The target is cytidine deaminase from Francisella.

Target sequence: MTQKQDQQLIEYAKEAFNNAYAPFSGFKVGAALLMKDGNIINSANIETSILGLSVCAERNAIFYAYSQGYRKDDIVKIAVVADTEKAISPCGACRQIMSEHLNLDCPIILTNMSDTDRLDTNTKELLPYIFSL

Starting nanobody, numbered sequentially along the chain: EVQLVESGGGLVQPGGSLRLSCAASGRDFSKYAMGWFRQAPGKGRELVASIHPGGDLTYYPDSVEGRFTISRDNAKRMVYLQMNSLRAEDTAVYYCAANLPGTGNPRVYYWGQGTQVTVSS

In silico complex, binder last:
Amino acid sequence: MTQKQDQQLIEYAKEAFNNAYAPFSGFKVGAALLMKDGNIINSANIETSILGLSVCAERNAIFYAYSQGYRKDDIVKIAVVADTEKAISPCGACRQIMSEHLNLDCPIILTNMSDTDRLDTNTKELLPYIFSL
Amino acid sequence: EVQLVESGGGLVQPGGSLRLSCAASGRDFSKYAMGWFRQAPGKGRELVASIHPGGDLTYYPDSVEGRFTISRDNAKRMVYLQMNSLRAEDTAVYYCAANLPGTGNPRVYYWGQGTQVTVSS
């Protein structure tokens, strides 16, 4: 993908960010998946009062893609954004979800709403020595 | 539902170029993700390009990236495949395909009839 196409995927993640439901922490995250068939799936985090039951943006998007019949080989790239000074750093639970449901070499863009900081990584780099059953 | 008709295939020398066209009919063309697939004799169909309904995002496998370009014109209900630097291994029947989003099965495509591309000296 080109830098322009990366920015378009980021903009879909920012669009989803605006729909986040974060009344307990105030921390909003958006995520977007590019599928090999040309479709985009984007989602935001949704909180409940028991924060351990809340759903991160990445998991929301990935699980929705799976519910539509997509699998890891169908996912080209993911972008994740938050309203932060540095590029968002996904929590360990989200990293585990990505390690199980994305290919190890799947490109991951981590950035912010202001486009001032960005990390290009992949699934393997984001969670080395993954837990597996 | 969408109906698709490809055109622009033919015989070309290695290193040459071709532009395939796909005319779509039916409602809601702008809602479909579109793709080009190819099938060489004795092989399965492989995706060679896809484009988001909005035309803003594309995907190419490594085998054609940098040589093939997909585009769409939603007003004219057209999809195009510009093929440059053609090689003998690009010889195949090329199919235009549409994916219906939100069906719960992304492997369901509407297909055109195909157009033959032959790359030989």

Every structure and binding effect described here is a computational prediction, not a measurement.

What do G54R, P101L and N105G do to the starting nanobody? The variant is predicted to bind far better and becomes the working design. In CDR2, G54 had no steady contact, whereas arginine hydrogen-bonds to the target's Y12 and forms a salt bridge with its E15. In CDR3, P101 lay against target N39, and leucine extends that contact to I41 and Y70, which suit a hydrophobic side chain. Position 105 only grazes the target either way. The new contacts at 54 and 101 probably both contribute.

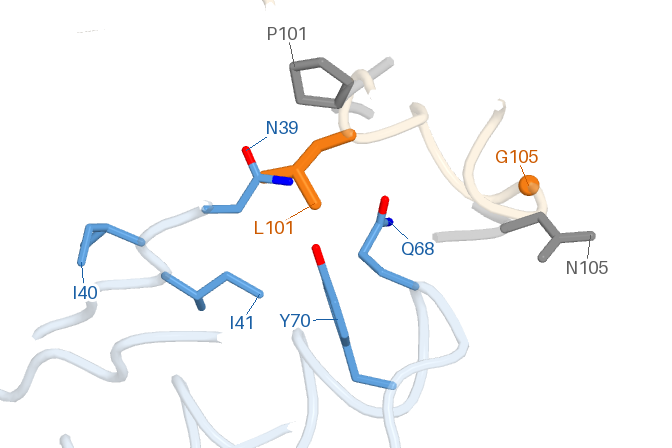
P101L and N105G near N39, I41, Q68 and Y70, with old side chains gray, new ones orange and target residues blue. In every panel, a dashed line is a polar contact in that particular model; the discussion ignores those that don't recur across predictions.

How does the next trial, A33T with N99R and L101K, fare? It scores far below the working design and has no reliable pose. Binder A33 had rested on the target's G38, and N99 had hydrogen-bonded to its N39 and D37 backbone. Larger residues may crowd that loop, while lysine would bring a charge to leucine's hydrophobic patch.

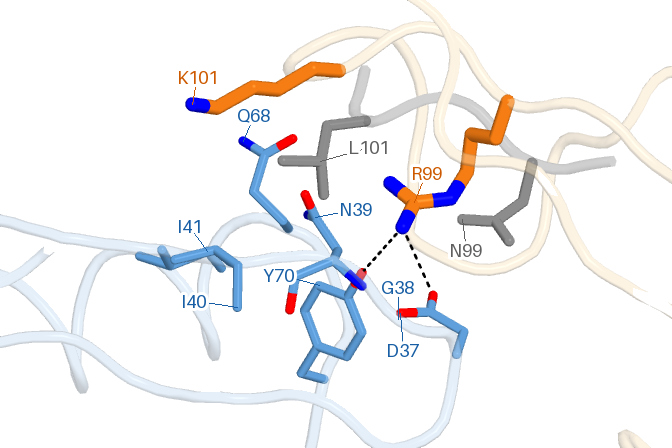
N99R and L101K near target D37, N39, I41 and Y70.

What about M34V with N99T? This pair is expected to hurt badly. Binder M34 only brushed the target, and valine makes no steady contact. Threonine loses asparagine's hydrogen bonds, and L101 leaves the target's Y70. Residue 34 usually points into a nanobody's core, so shrinking it could unsettle the loops, but either mutation might be responsible.

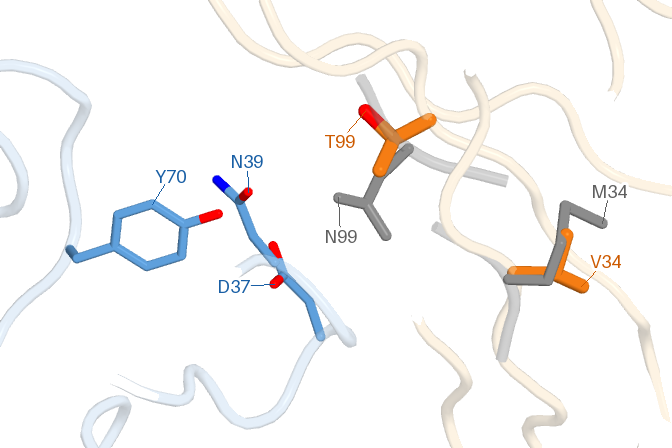
N99T and M34V with target D37, N39 and Y70.

Do Y59Q and R107K make a difference? They score below the working design. Binder Y59 lay against the target's K36 and V76, and glutamine keeps only V76. R107 formed a salt bridge with target D37 and leaned on Y70, while lysine holds neither. Positive charge alone seems not to replace arginine's broad, flat tip.

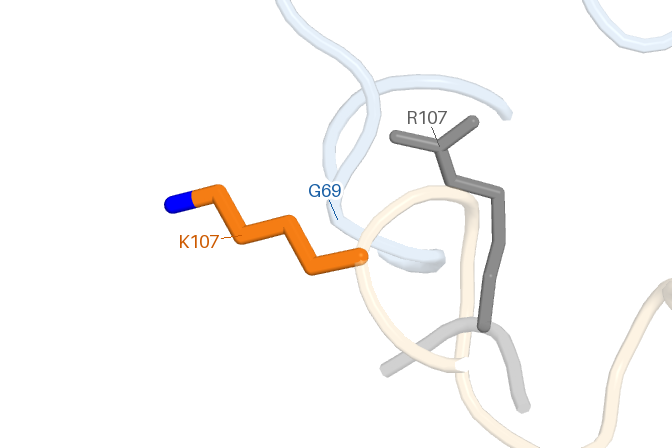
R107K near target G69, with the old binder laid onto the new pose.

What happens with L57Y and N99P? Predicted binding is much worse, and the model cannot place the binder with confidence. L57 had nestled among the target's Q5, Q8, Y12 and I40, where tyrosine may be too large. Proline cannot supply the side-chain hydrogen bonds of binder N99 and could also bend CDR3.

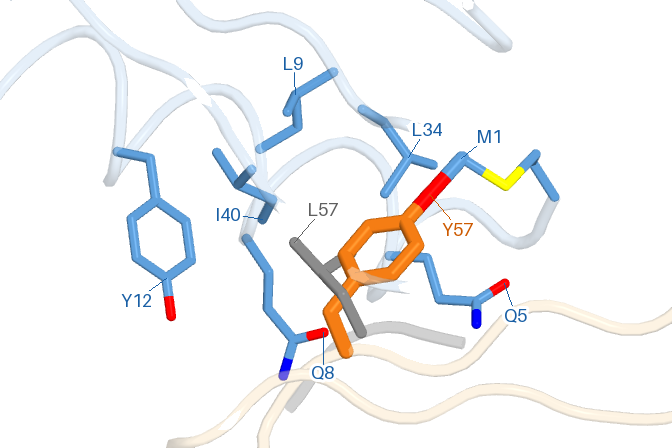
L57Y among target Q5, Q8, Y12, L34 and I40.

How do S50Y, N99S and Y109R compare? They score far below the working design, without a dependable pose. The binder's small S50 had hydrogen-bonded to the target backbone at K36 and G38, a close approach that probably leaves no room for a ring. Serine shortens the binder's reach at 99, and Y109 had only skimmed target D37.

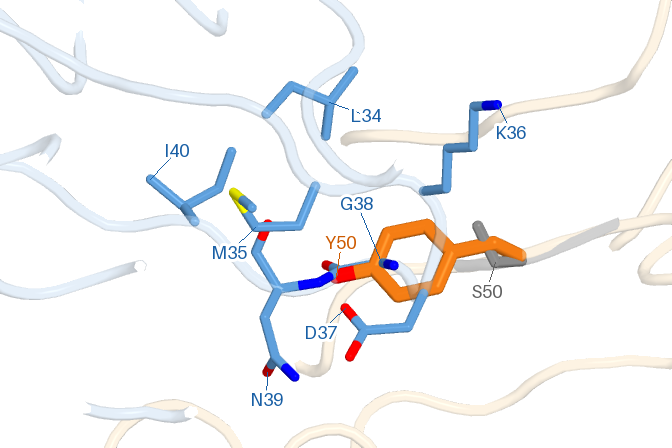
S50Y beside target K36, D37 and G38, with the variant laid onto the earlier design's pose.

What comes of D56S and T58S? The pair is predicted to bind far worse, leaving the pose uncertain. Binder D56 had touched the target's Q8 and hydrogen-bonded to its Y12, while T58 bonded to Q5 through both backbone and side chain. Serine is still polar, but may lack the reach or shape to hold this helix.

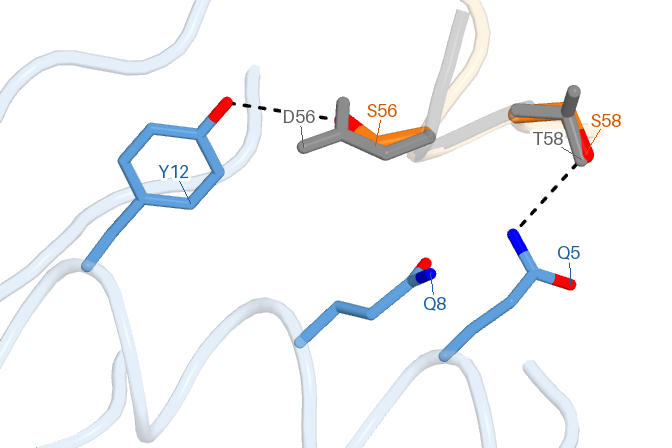
D56S and T58S facing target Q5, Q8 and Y12.

And S50L, G104D and R107S? A large loss is predicted, with no trustworthy pose. Leucine lacks the hydroxyl that binder S50 offered the target backbone, and serine cannot reproduce R107's salt bridge to target D37. G104 made little contact, though its flexibility may matter to CDR3.

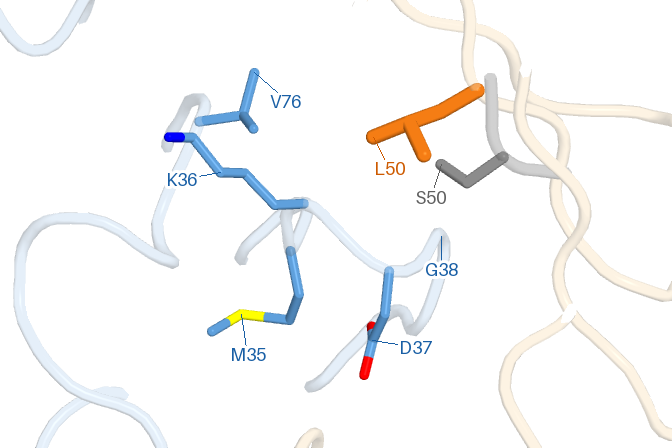
S50L near target K36, D37 and G38.

Where do D28T, H52N and N99T lead? This trial scores above the working design and replaces it. Binder position 28 has no steady contact before or after. N52 keeps histidine's hydrogen bond to target Y12 and its contact with I40, but sheds the packing on Y12, G38 and N39. T99 now holds the hydrogen bond to target N39, and the binder's P106 and R107 engage Q68. No single mutation can take the credit, but threonine is evidently workable at 99, casting suspicion on M34V in the earlier pairing.

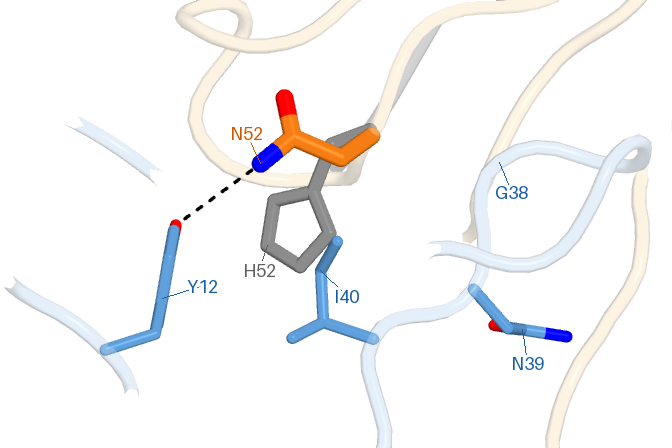
H52N beside target Y12, G38, N39 and I40.

What is the effect of P53S with V108T? They are expected to help, and both are carried forward. Binder P53 barely reached the target's G38, and neither new residue makes a steady contact, so the contacts do not explain the gain.

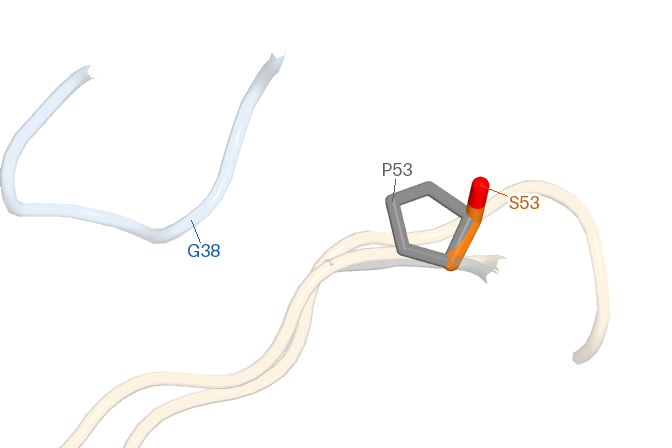
P53S near target G38.

How does the design respond to S50R, Y59I and L100D? It is predicted to bind much worse, and no convincing pose emerges. Arginine is another bulky replacement for the binder's backbone-binding S50, and isoleucine removes the ring that lay on target K36 and V76. L100 was peripheral, but aspartate adds negative charge near a loop already carrying the target's D37.

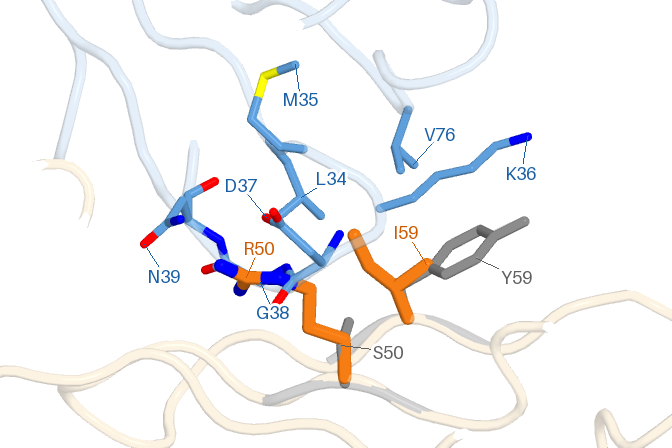
S50R and Y59I near target K36, D37, G38 and V76, with the variant laid onto the earlier design's pose.

What follows from A33H and N52L? The variant falls far below the working design and cannot be placed reliably. Binder A33 fitted against the target's G38 and N39, where histidine may be too big. Leucine resembles N52 in size but cannot make its hydrogen bond to target Y12.

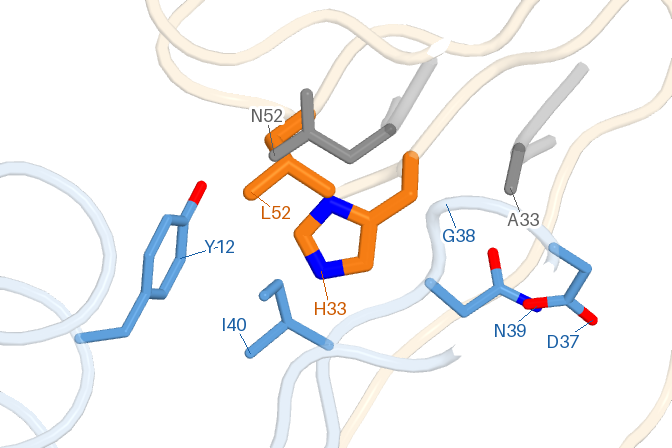
N52L and A33H near target Y12, G38, N39 and I40.

What does Y59Q do alongside L101N? Together they are expected to hurt greatly. Binder Q59 again loses the target's K36, although it touches L34 and V76. N101 hydrogen-bonds to target N39 and Y70 but gives up I41, and the binder's T99 loses its bond to N39. The new polar contacts apparently do not compensate for the lost packing.

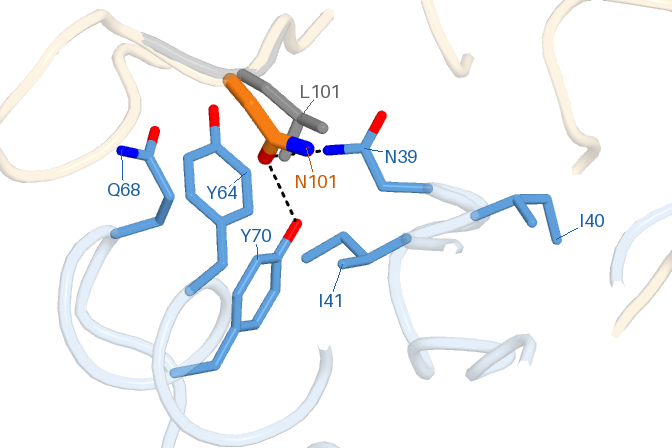
L101N among target N39, I41, Q68 and Y70.

What if R54G and L101P restore the starting residues? Predicted binding becomes far worse. Glycine forfeits the contacts with target Y12 and E15, and proline retains only N39. The binder's G102 also loses its backbone bond to target Y64. This supports the value of R54 and L101 as a pair, without separating them.

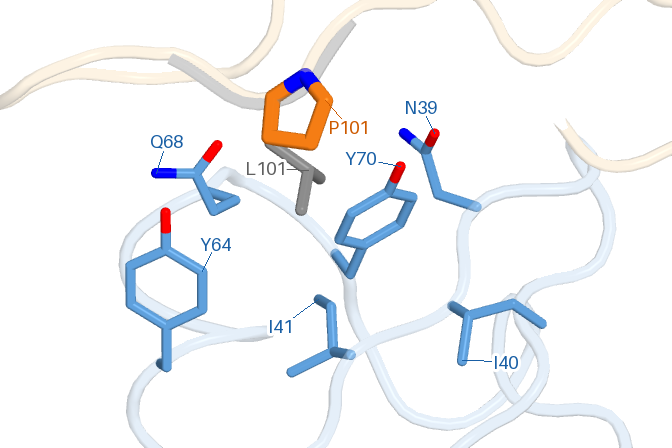
L101P near target N39, I41, Y64 and Y70.

How about M34E with L101I? The combination scores below the working design. Isoleucine touches the same target residues as leucine, but binder T99 loses its bond to N39, and P106 and R107 lose contacts with Q68. Branching nearer the backbone may shift CDR3. Alternatively, E34, which hardly meets the target, may put a charge in the nanobody's core.

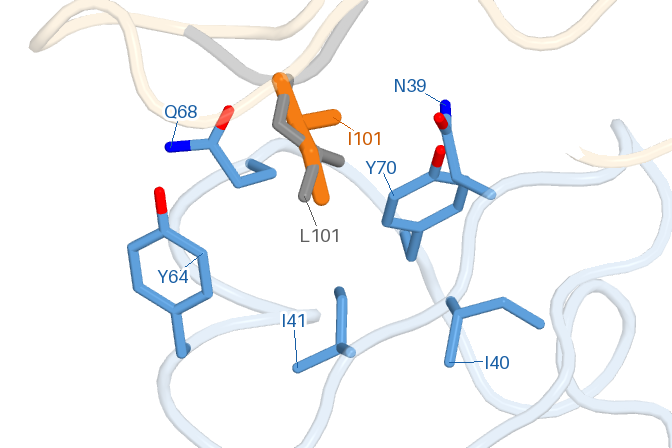
L101I among target N39, I41, Q68 and Y70.

What results from S50Y, Y59L and R107G? The trio is predicted to bind far worse, with no clear pose. Tyrosine again replaces the binder's snug S50, and leucine removes the ring at 59. Glycine strips away a side chain that paired with target D37, lay on Y70 and bonded to the backbone of Q68 and G69.

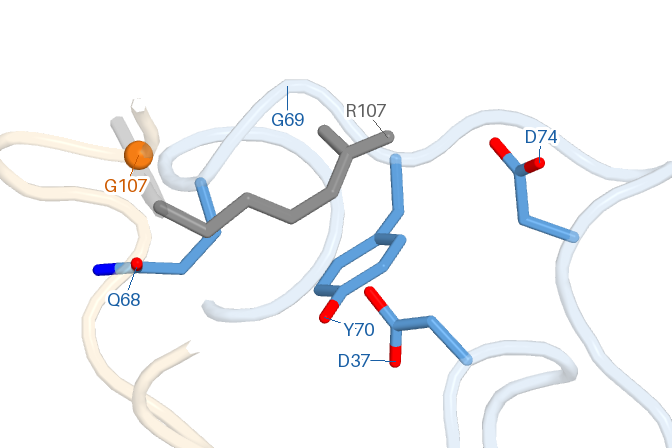
R107G near target D37, Q68, G69 and Y70, with the variant laid onto the earlier design's pose.

How do A33K, T58V and Y59F fare? They score far below the working design, and their pose is unreliable. Lysine may overfill the space between binder position 33 and target G38, and valine lacks the hydroxyl that T58 offered target Q5. Phenylalanine keeps the ring at 59, so it seems the mildest change, though it is not tested alone.

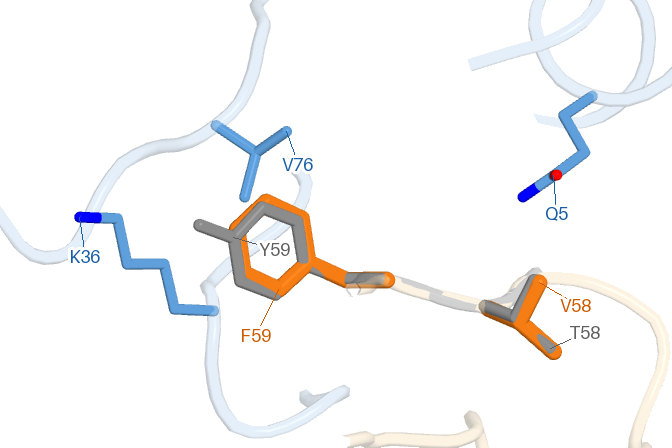
Y59F and T58V near target Q5, K36 and V76.

The best design carries D28T, H52N, P53S, G54R, N99T, P101L, N105G and V108T. It has a confidently modelled interface and is predicted to bind far better than the start.

Final sequence: EVQLVESGGGLVQPGGSLRLSCAASGRTFSKYAMGWFRQAPGKGRELVASINSRGDLTYYPDSVEGRFTISRDNAKRMVYLQMNSLRAEDTAVYYCAATLLGTGGPRTYYWGQGTQVTVSS

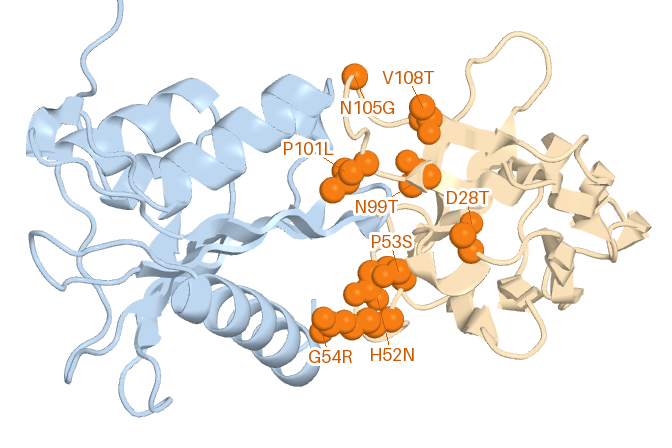
The final complex, with the target pale blue, the binder pale orange and side chains that differ from the start as orange spheres.

The predictions favor a binder that covers neighboring patches of this target. Along the helix bearing Q5, Y12 and E15, they favor binder hydrogen-bonding groups at 52, 56 and 58, leucine at 57 and arginine at 54. Against the target's K36 to N39 loop, they favor a small A33, a hydroxyl-bearing S50, a compact polar residue at 99 and tyrosine at 59. Around the target's I41, Q68 and Y70, they favor leucine at binder position 101 and arginine at 107, which also reaches D37.

Since mutations always came in groups, the warnings are inferences: avoid bulk at binder positions 33 and 50, polar residues or proline at 101, removing the hydrogen-bonding groups of CDR2, and replacing M34, Y59 or R107.